# Changing a helical minibinder at the surface of an antitoxin domain

An exposed isoleucine sat in the middle of the target site, on a helix flanked by loops and charged side chains. The target was an antitoxin Xre/MbcA/ParS-like toxin-binding domain-containing protein from Pseudomonadota, possibly just one domain of it, and its partner was a 63-residue minibinder. All structures and binding effects here were computed, not measured, and may be mistaken.

Target sequence: MEKNLAERRGVMALKGVNIPESVFHDQREYIKVVRHGIQGSVIKEAMIAMGVNRDVFLRLLDVDSSNLSKYYRRRLHRKDSEEVLDTLRVYREAVNVFGNVEVARDWLGTPINALSGSKPIDMFDTSEGRSLVRSILRKIEHGEFS

Starting binder: MKEIIKKMTIKELGKFLSVLADALRLNREYSNDPEEAEIVREAIFSIAELAQERIEELKAARQ

Modelled complex:
């Protein structure tokens, strides 16, 4: 079965991240993986793929700078796994909307009026913040402006 | 490696991170030796950390 354009952009967005693509297309697979827990080294892979530093994930996981490396070496609990996977999902969606990794990264790091001057990446530390960014991305994709 | 990274622009560093992401994928998909694959994987993480730190330095300097 031929993959659609959005799936191909998703693979481009998350190169090097050891998470099966099916997780982002199948809600049952997503739930299964979250319940099992992802390997903590996915955090390092995600930082590379997204072009972000540790601070994004320190806030996301609500951990001290000195403790993040402990997460790299173990399987993450369900709550943390969901935070990481949801973050990857929003990033993947951004790359799909803009069609280009560099443009998406730049947008995520740019203060925008739709977020009252906040950067989209700074909204990633809560589920509600990620949902808001996703809403803005859908408006951009469909030609609406905020 | 650190000296090379210091000379790179933010745009070049972003492209470099994309190359490292692809290297992680290729190493996972095509390596025949698990011990060598782990060495390569850890090297990629170390290089990426330097690039990420440099990007943040350059962004801070722009402010």

In the starting model, the binder's third helix laid F45 and A48 against that isoleucine, target I48. On one side, binder R41 met target S41 and E45; on the other, binder Q52 and E56 reached target M47, V52 and N53. The binder's second helix ran from target E102 and R105 to the target's K15–N18 loop. Each trial altered the best design so far, called the parent sequence.

## Trial 1: L17F and R25K

Together, L17F and R25K were predicted to be harmless but no improvement, and were not kept. Binder L17 had grazed target I48, G51 and R105, whereas phenylalanine settled against G51. Binder position 25 stayed at the fringe of target K15 and G16. Losses elsewhere, including the backbone hydrogen bond between binder A21 and target G16, may have offset the new packing.

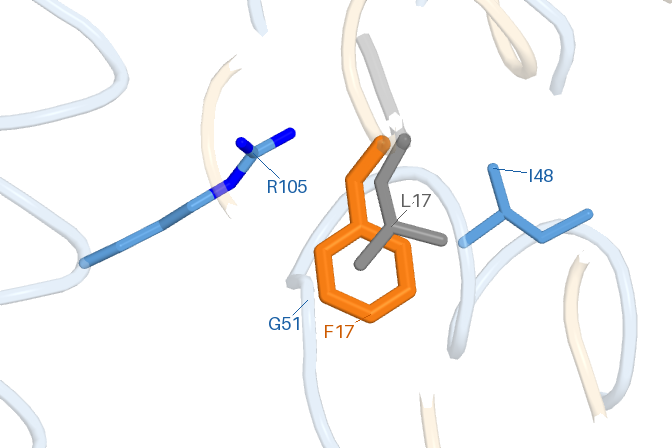
Binder L17F near target I48, G51 and R105, with the old side chain gray, the new one orange and target residues blue. Each close-up shows one of several predicted models, with close polar atoms joined by dashes; a bond that most other predictions lack is treated as absent in the text.

## Trial 2: G14E and L24M

With G14E and L24M, the modelled interaction got much weaker. The backbone of binder G14 had hydrogen-bonded to target R105, and binder L24 had rested on target G16. The variant could not be placed reliably, so crowding where the glycine had been was only a possibility, and neither change could be singled out.

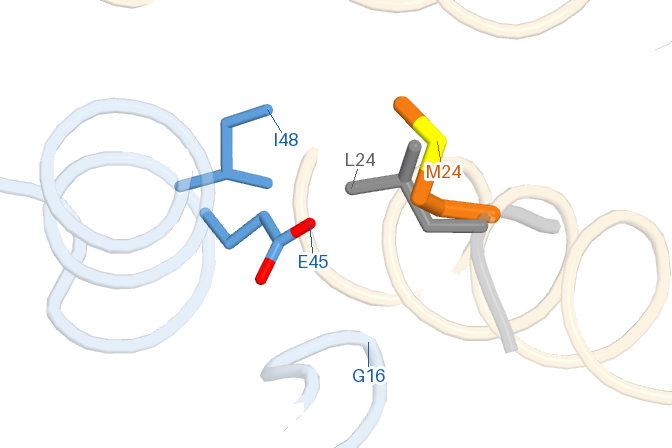
Binder L24M, overlaid on the parent's pose, beside target G16, E45 and I48.

## Trial 3: S18D and F45N

The pair S18D and F45N was computed to be strongly unfavorable, leaving no dependable binding position. Binder S18 had only skimmed target K15, V101 and R105, but binder F45 had covered target K44, E45 and I48. A small, polar asparagine would poorly replace a ring lying across their hydrocarbon portions. That made F45N the likelier cause, though it was not tested alone.

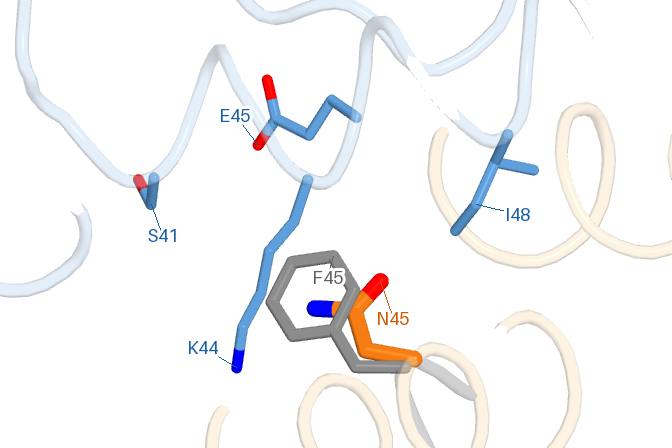
Binder F45N, overlaid on the parent's pose, with target S41, K44, E45 and I48.

## Trial 4: E56R

The E56R variant was predicted to bind far more weakly. Binder E56 had lain against target N53, and with arginine no convincing complex emerged. Reversing the charge near target R54 may have introduced repulsion.

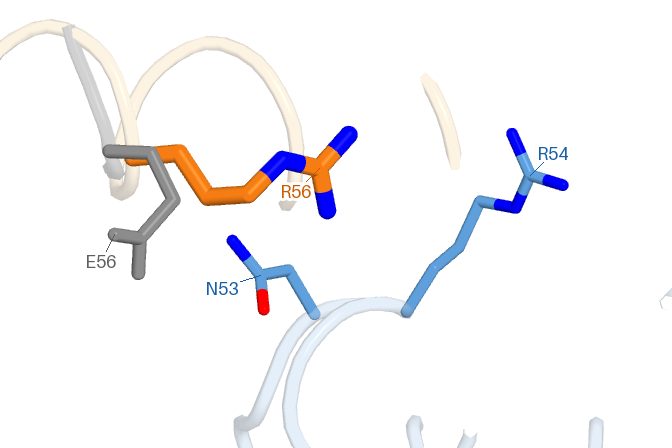
Binder E56R, superimposed on the parent's pose, near target N53 and R54.

## Trial 5: L17A and E56P

After L17A and E56P, the modelled interface deteriorated sharply, and the binder's placement became uncertain. Alanine shortened a side chain that had brushed target I48, G51 and R105. Proline removed the glutamate beside target N53 and, lacking a backbone amide hydrogen, may also have distorted the binder's third helix.

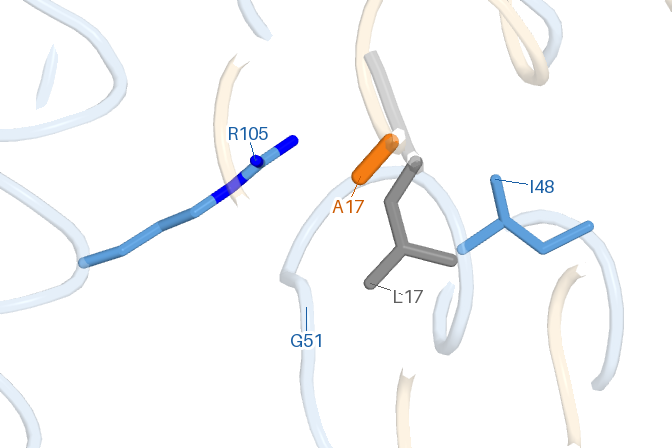
Binder L17A beside target I48, G51 and R105.

## Trial 6: A21P and R41K

Combining A21P with R41K was predicted to be harmful, and gave no trustworthy pose. Binder A21 had touched target K15 and shared a backbone hydrogen bond with G16, an arrangement that a mid-helix proline could disturb. Binder R41 had hydrogen-bonded to target S41 and formed a salt bridge with E45. Lysine kept the charge but may have been less able to serve both partners.

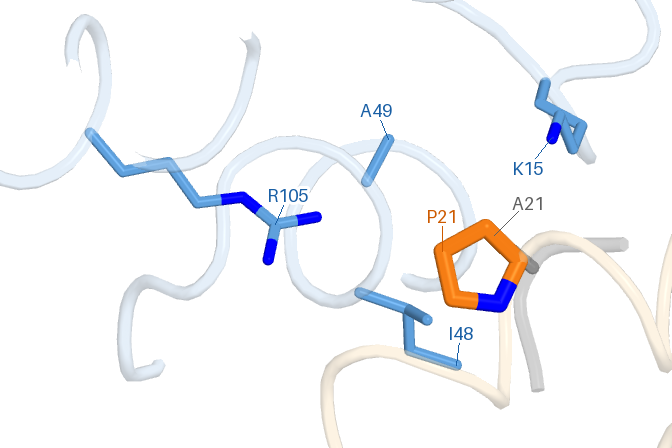
Binder A21P with target K15, I48, A49 and R105.

## Trial 7: Q52L

Q52L made the modelled interaction much stronger, and the variant became the parent sequence. Binder Q52 had hydrogen-bonded to the backbone of target M47 and V52; leucine instead nestled against M47, G51 and V52. Elsewhere, binder R25 gained contact with target K15, while binder A21 lost its contacts with target K15 and G16.

Hydrogen bonds at an interface must repay the cost of stripping water from polar groups. Here, burying a nonpolar side chain against the end of the target helix was probably the better bargain.

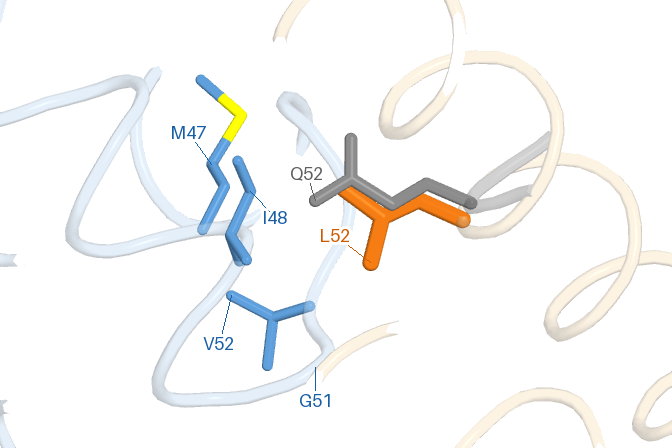
Binder Q52L among target M47, I48, G51 and V52.

## Trial 8: D22E

D22E was computed to be essentially neutral, so the parent sequence stayed. Both aspartate and glutamate lay against target K15 and formed a salt bridge with it, and the extra methylene added nothing evident.

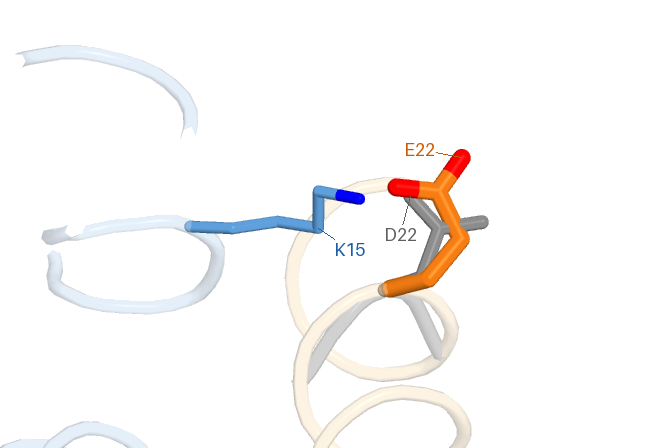
Binder D22E next to target K15.

## Trial 9: D22E and A37S

When D22E came with A37S, the modelled interface improved, and both were carried forward. Binder E22 kept the salt bridge to target K15, and binder position 37 had no lasting target contact before or after. Binder A21 replaced R25 in packing against target K15, and binder R41 regained its salt bridge to target E45. Since D22E alone had been neutral, the serine seemed to matter, alone or in combination, perhaps by subtly shifting the helices.

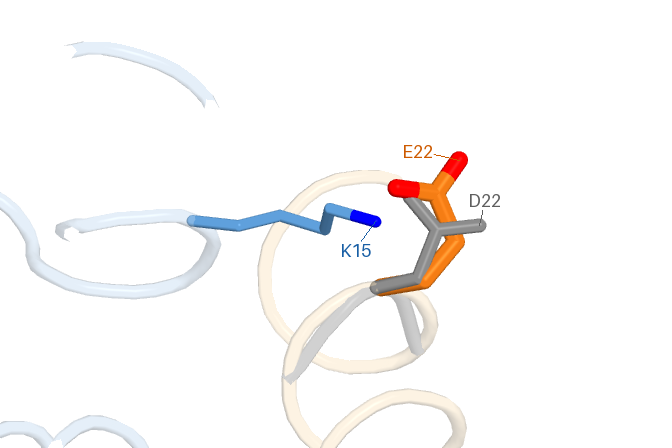
Binder D22E and the neighboring target K15.

## Trial 10: L24H and F45E

L24H with F45E was predicted to be very harmful, with no reliable docked arrangement. Binder L24 had made only glancing contact with target G16, E45 and I48. Glutamate at binder position 45 removed the ring from target I48 and would put a negative charge near target E45. This fitted a need for phenylalanine there, although once again a second change clouded the reading.

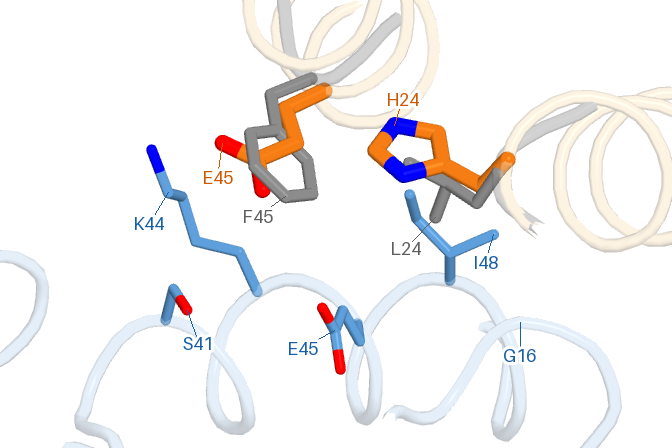
Binder F45E and L24H, overlaid on the parent's pose, with target G16, S41, K44, E45 and I48.

## Trial 11: K59T

With K59T, the binder was predicted to bind much more weakly. Binder K59 had held no persistent target contact, and threonine only grazed target K119. Binder E56 did lose its packing against target N53, but the contacts did not fully explain so large an effect.

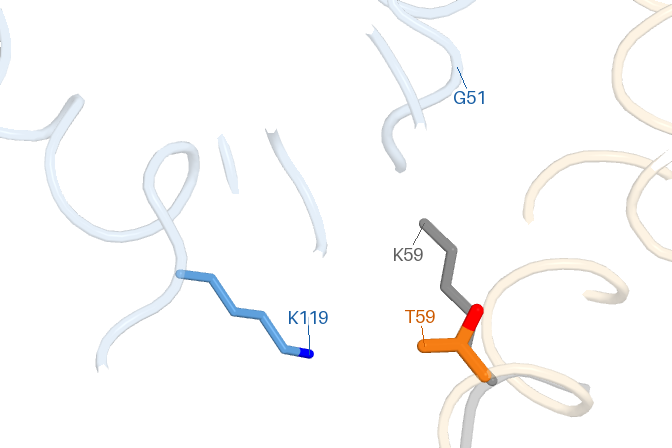
Binder K59T with target G51 and K119.

## Trial 12: K15N and R28L

The modelled interface deteriorated greatly under K15N and R28L. Binder position 15 remained barely within reach of target E102. Binder R28 had both packed against and hydrogen-bonded to target N18, whereas leucine touched G16 and N18 without that bond. Binder L24 and R25 also gained packing on the same target loop, so more packing was not enough. The lost hydrogen bond or the removal of positive charge may have outweighed it.

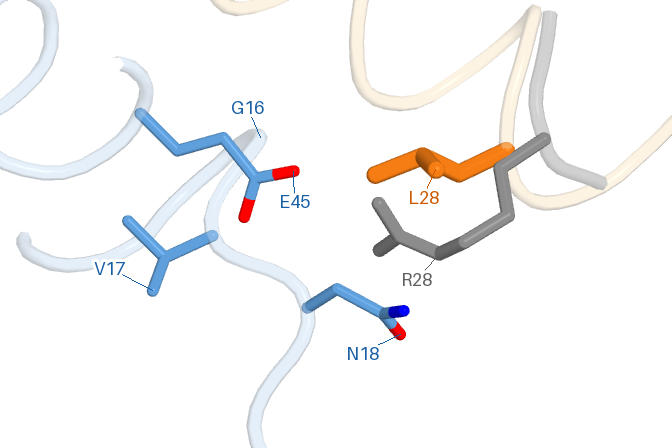
Binder R28L beside target G16, V17, N18 and E45.

## Trial 13: E42D and L52Q

E42D and the reversion L52Q were computed to be highly unfavorable. Binder E42 had formed a salt bridge with target K44, which the shorter aspartate did not maintain, and binder R41 lost its bonds to target S41 and E45. Glutamine at binder position 52 recovered its hydrogen bonds to the backbone of target M47 and V52 but gave up leucine's packing on M47 and G51. Trial 7 suggested that the reversion was costly; the share due to E42D remained unknown.

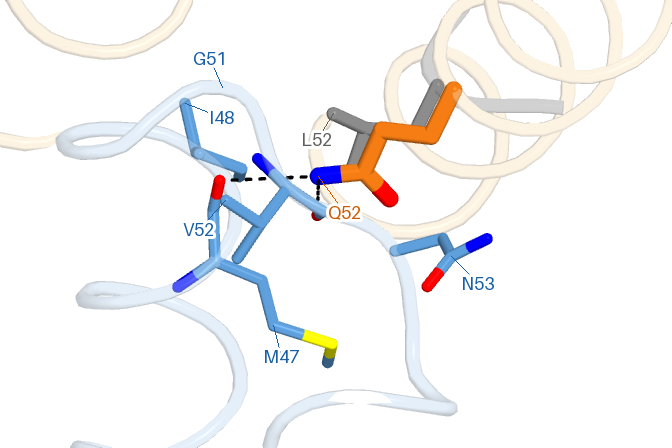
Binder L52Q among target M47, I48, G51, V52 and N53.

## Trial 14: K2E and S18D

The variant carrying K2E and S18D was predicted to bind more tightly and became the parent sequence. Binder S18 had merely brushed target K15, E102 and R105, but aspartate formed a salt bridge with R105, and binder K11 came to rest on target E102. Binder position 2, in the first helix, made no steady target contact either way. The salt bridge was thus the plausible source of the gain, although K2E could have contributed. This also cast further suspicion on F45N in trial 3.

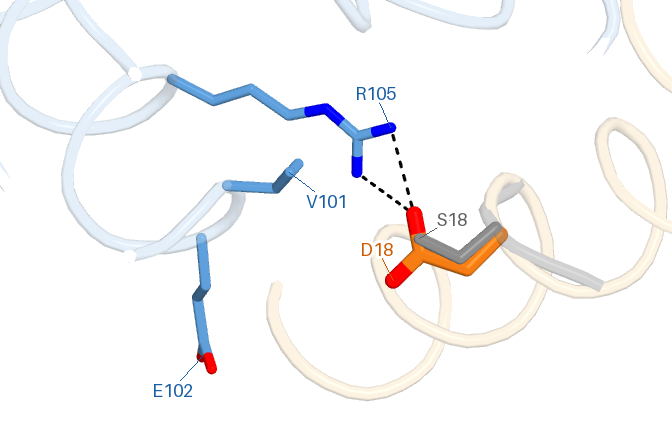
Binder S18D near target V101, E102 and R105.

## Trial 15: E56F

E56F left the modelled interaction far weaker. Phenylalanine lay against target N53 just as glutamate had, so the contacts offered no explanation. Taken with the arginine and proline variants, the result suggested that negative charge mattered at binder position 56.

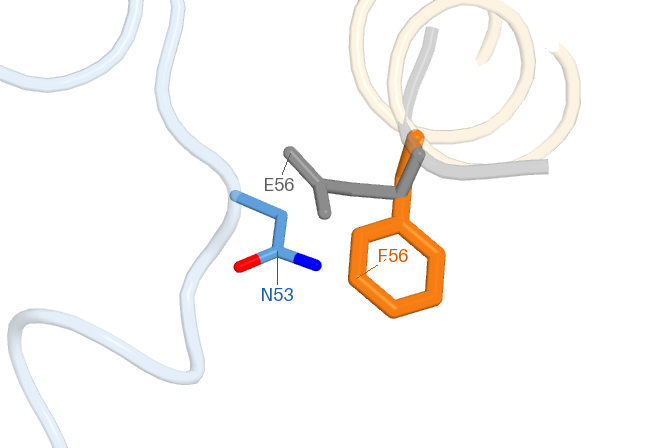
Binder E56F beside target N53.

## Trial 16: L17V and R28Y

L17V and R28Y together were predicted to be harmful. Valine preserved leucine's contact with target I48. Tyrosine still touched target N18 but exchanged arginine's hydrogen bond there for packing and a hydrogen bond with target E45. Despite some added packing elsewhere, binder K11 left target E102, and hydrogen bonds from binder G14 and R41 to target R105 and S41 disappeared. These scattered losses may have reflected a shift of the whole binder.

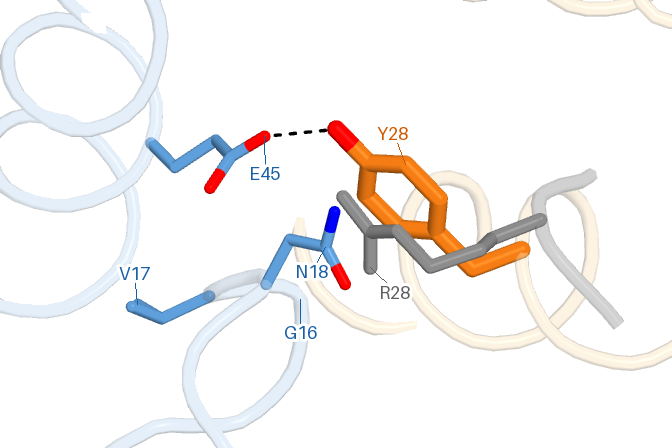
Binder R28Y with target G16, V17, N18 and E45.

## The final design and what the target favored

The best design came from trial 14. It carried K2E, S18D, D22E, A37S and Q52L, and was predicted to bind far more tightly than the start, with a confidently modelled interface.

Final binder: MEEIIKKMTIKELGKFLDVLAEALRLNREYSNDPEESEIVREAIFSIAELALERIEELKAARQ

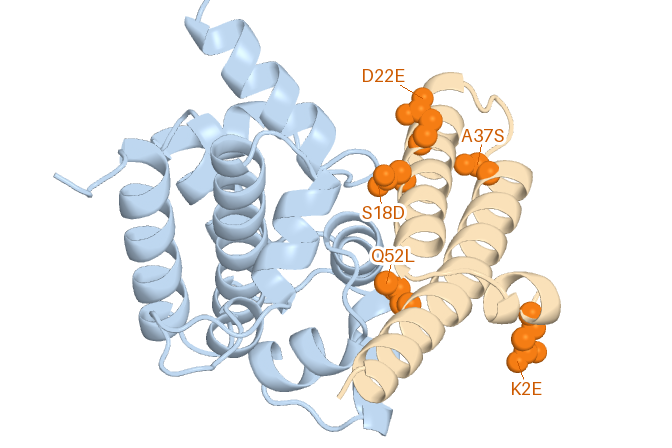
The final complex, with the target pale blue, the binder pale orange and side chains that differ from the start as orange spheres.

The predictions favored a nonpolar center: binder L17, F45 and A48 around target I48, and leucine at binder position 52 against target M47, G51 and V52. Around it they favored complementary charges, with acidic binder residues at 18, 22 and 42 facing target R105, K15 and K44, respectively. Binder arginines at 28 and 41 supplied the bonds to target N18 and to target S41 and E45.

They also favored keeping binder E56 and K59, whose modest contacts understated their apparent importance. On the less certain evidence of paired changes, they disfavored polar replacements for binder F45, prolines within the contacting helices, glutamate in place of G14, shortening E42 and replacing R28.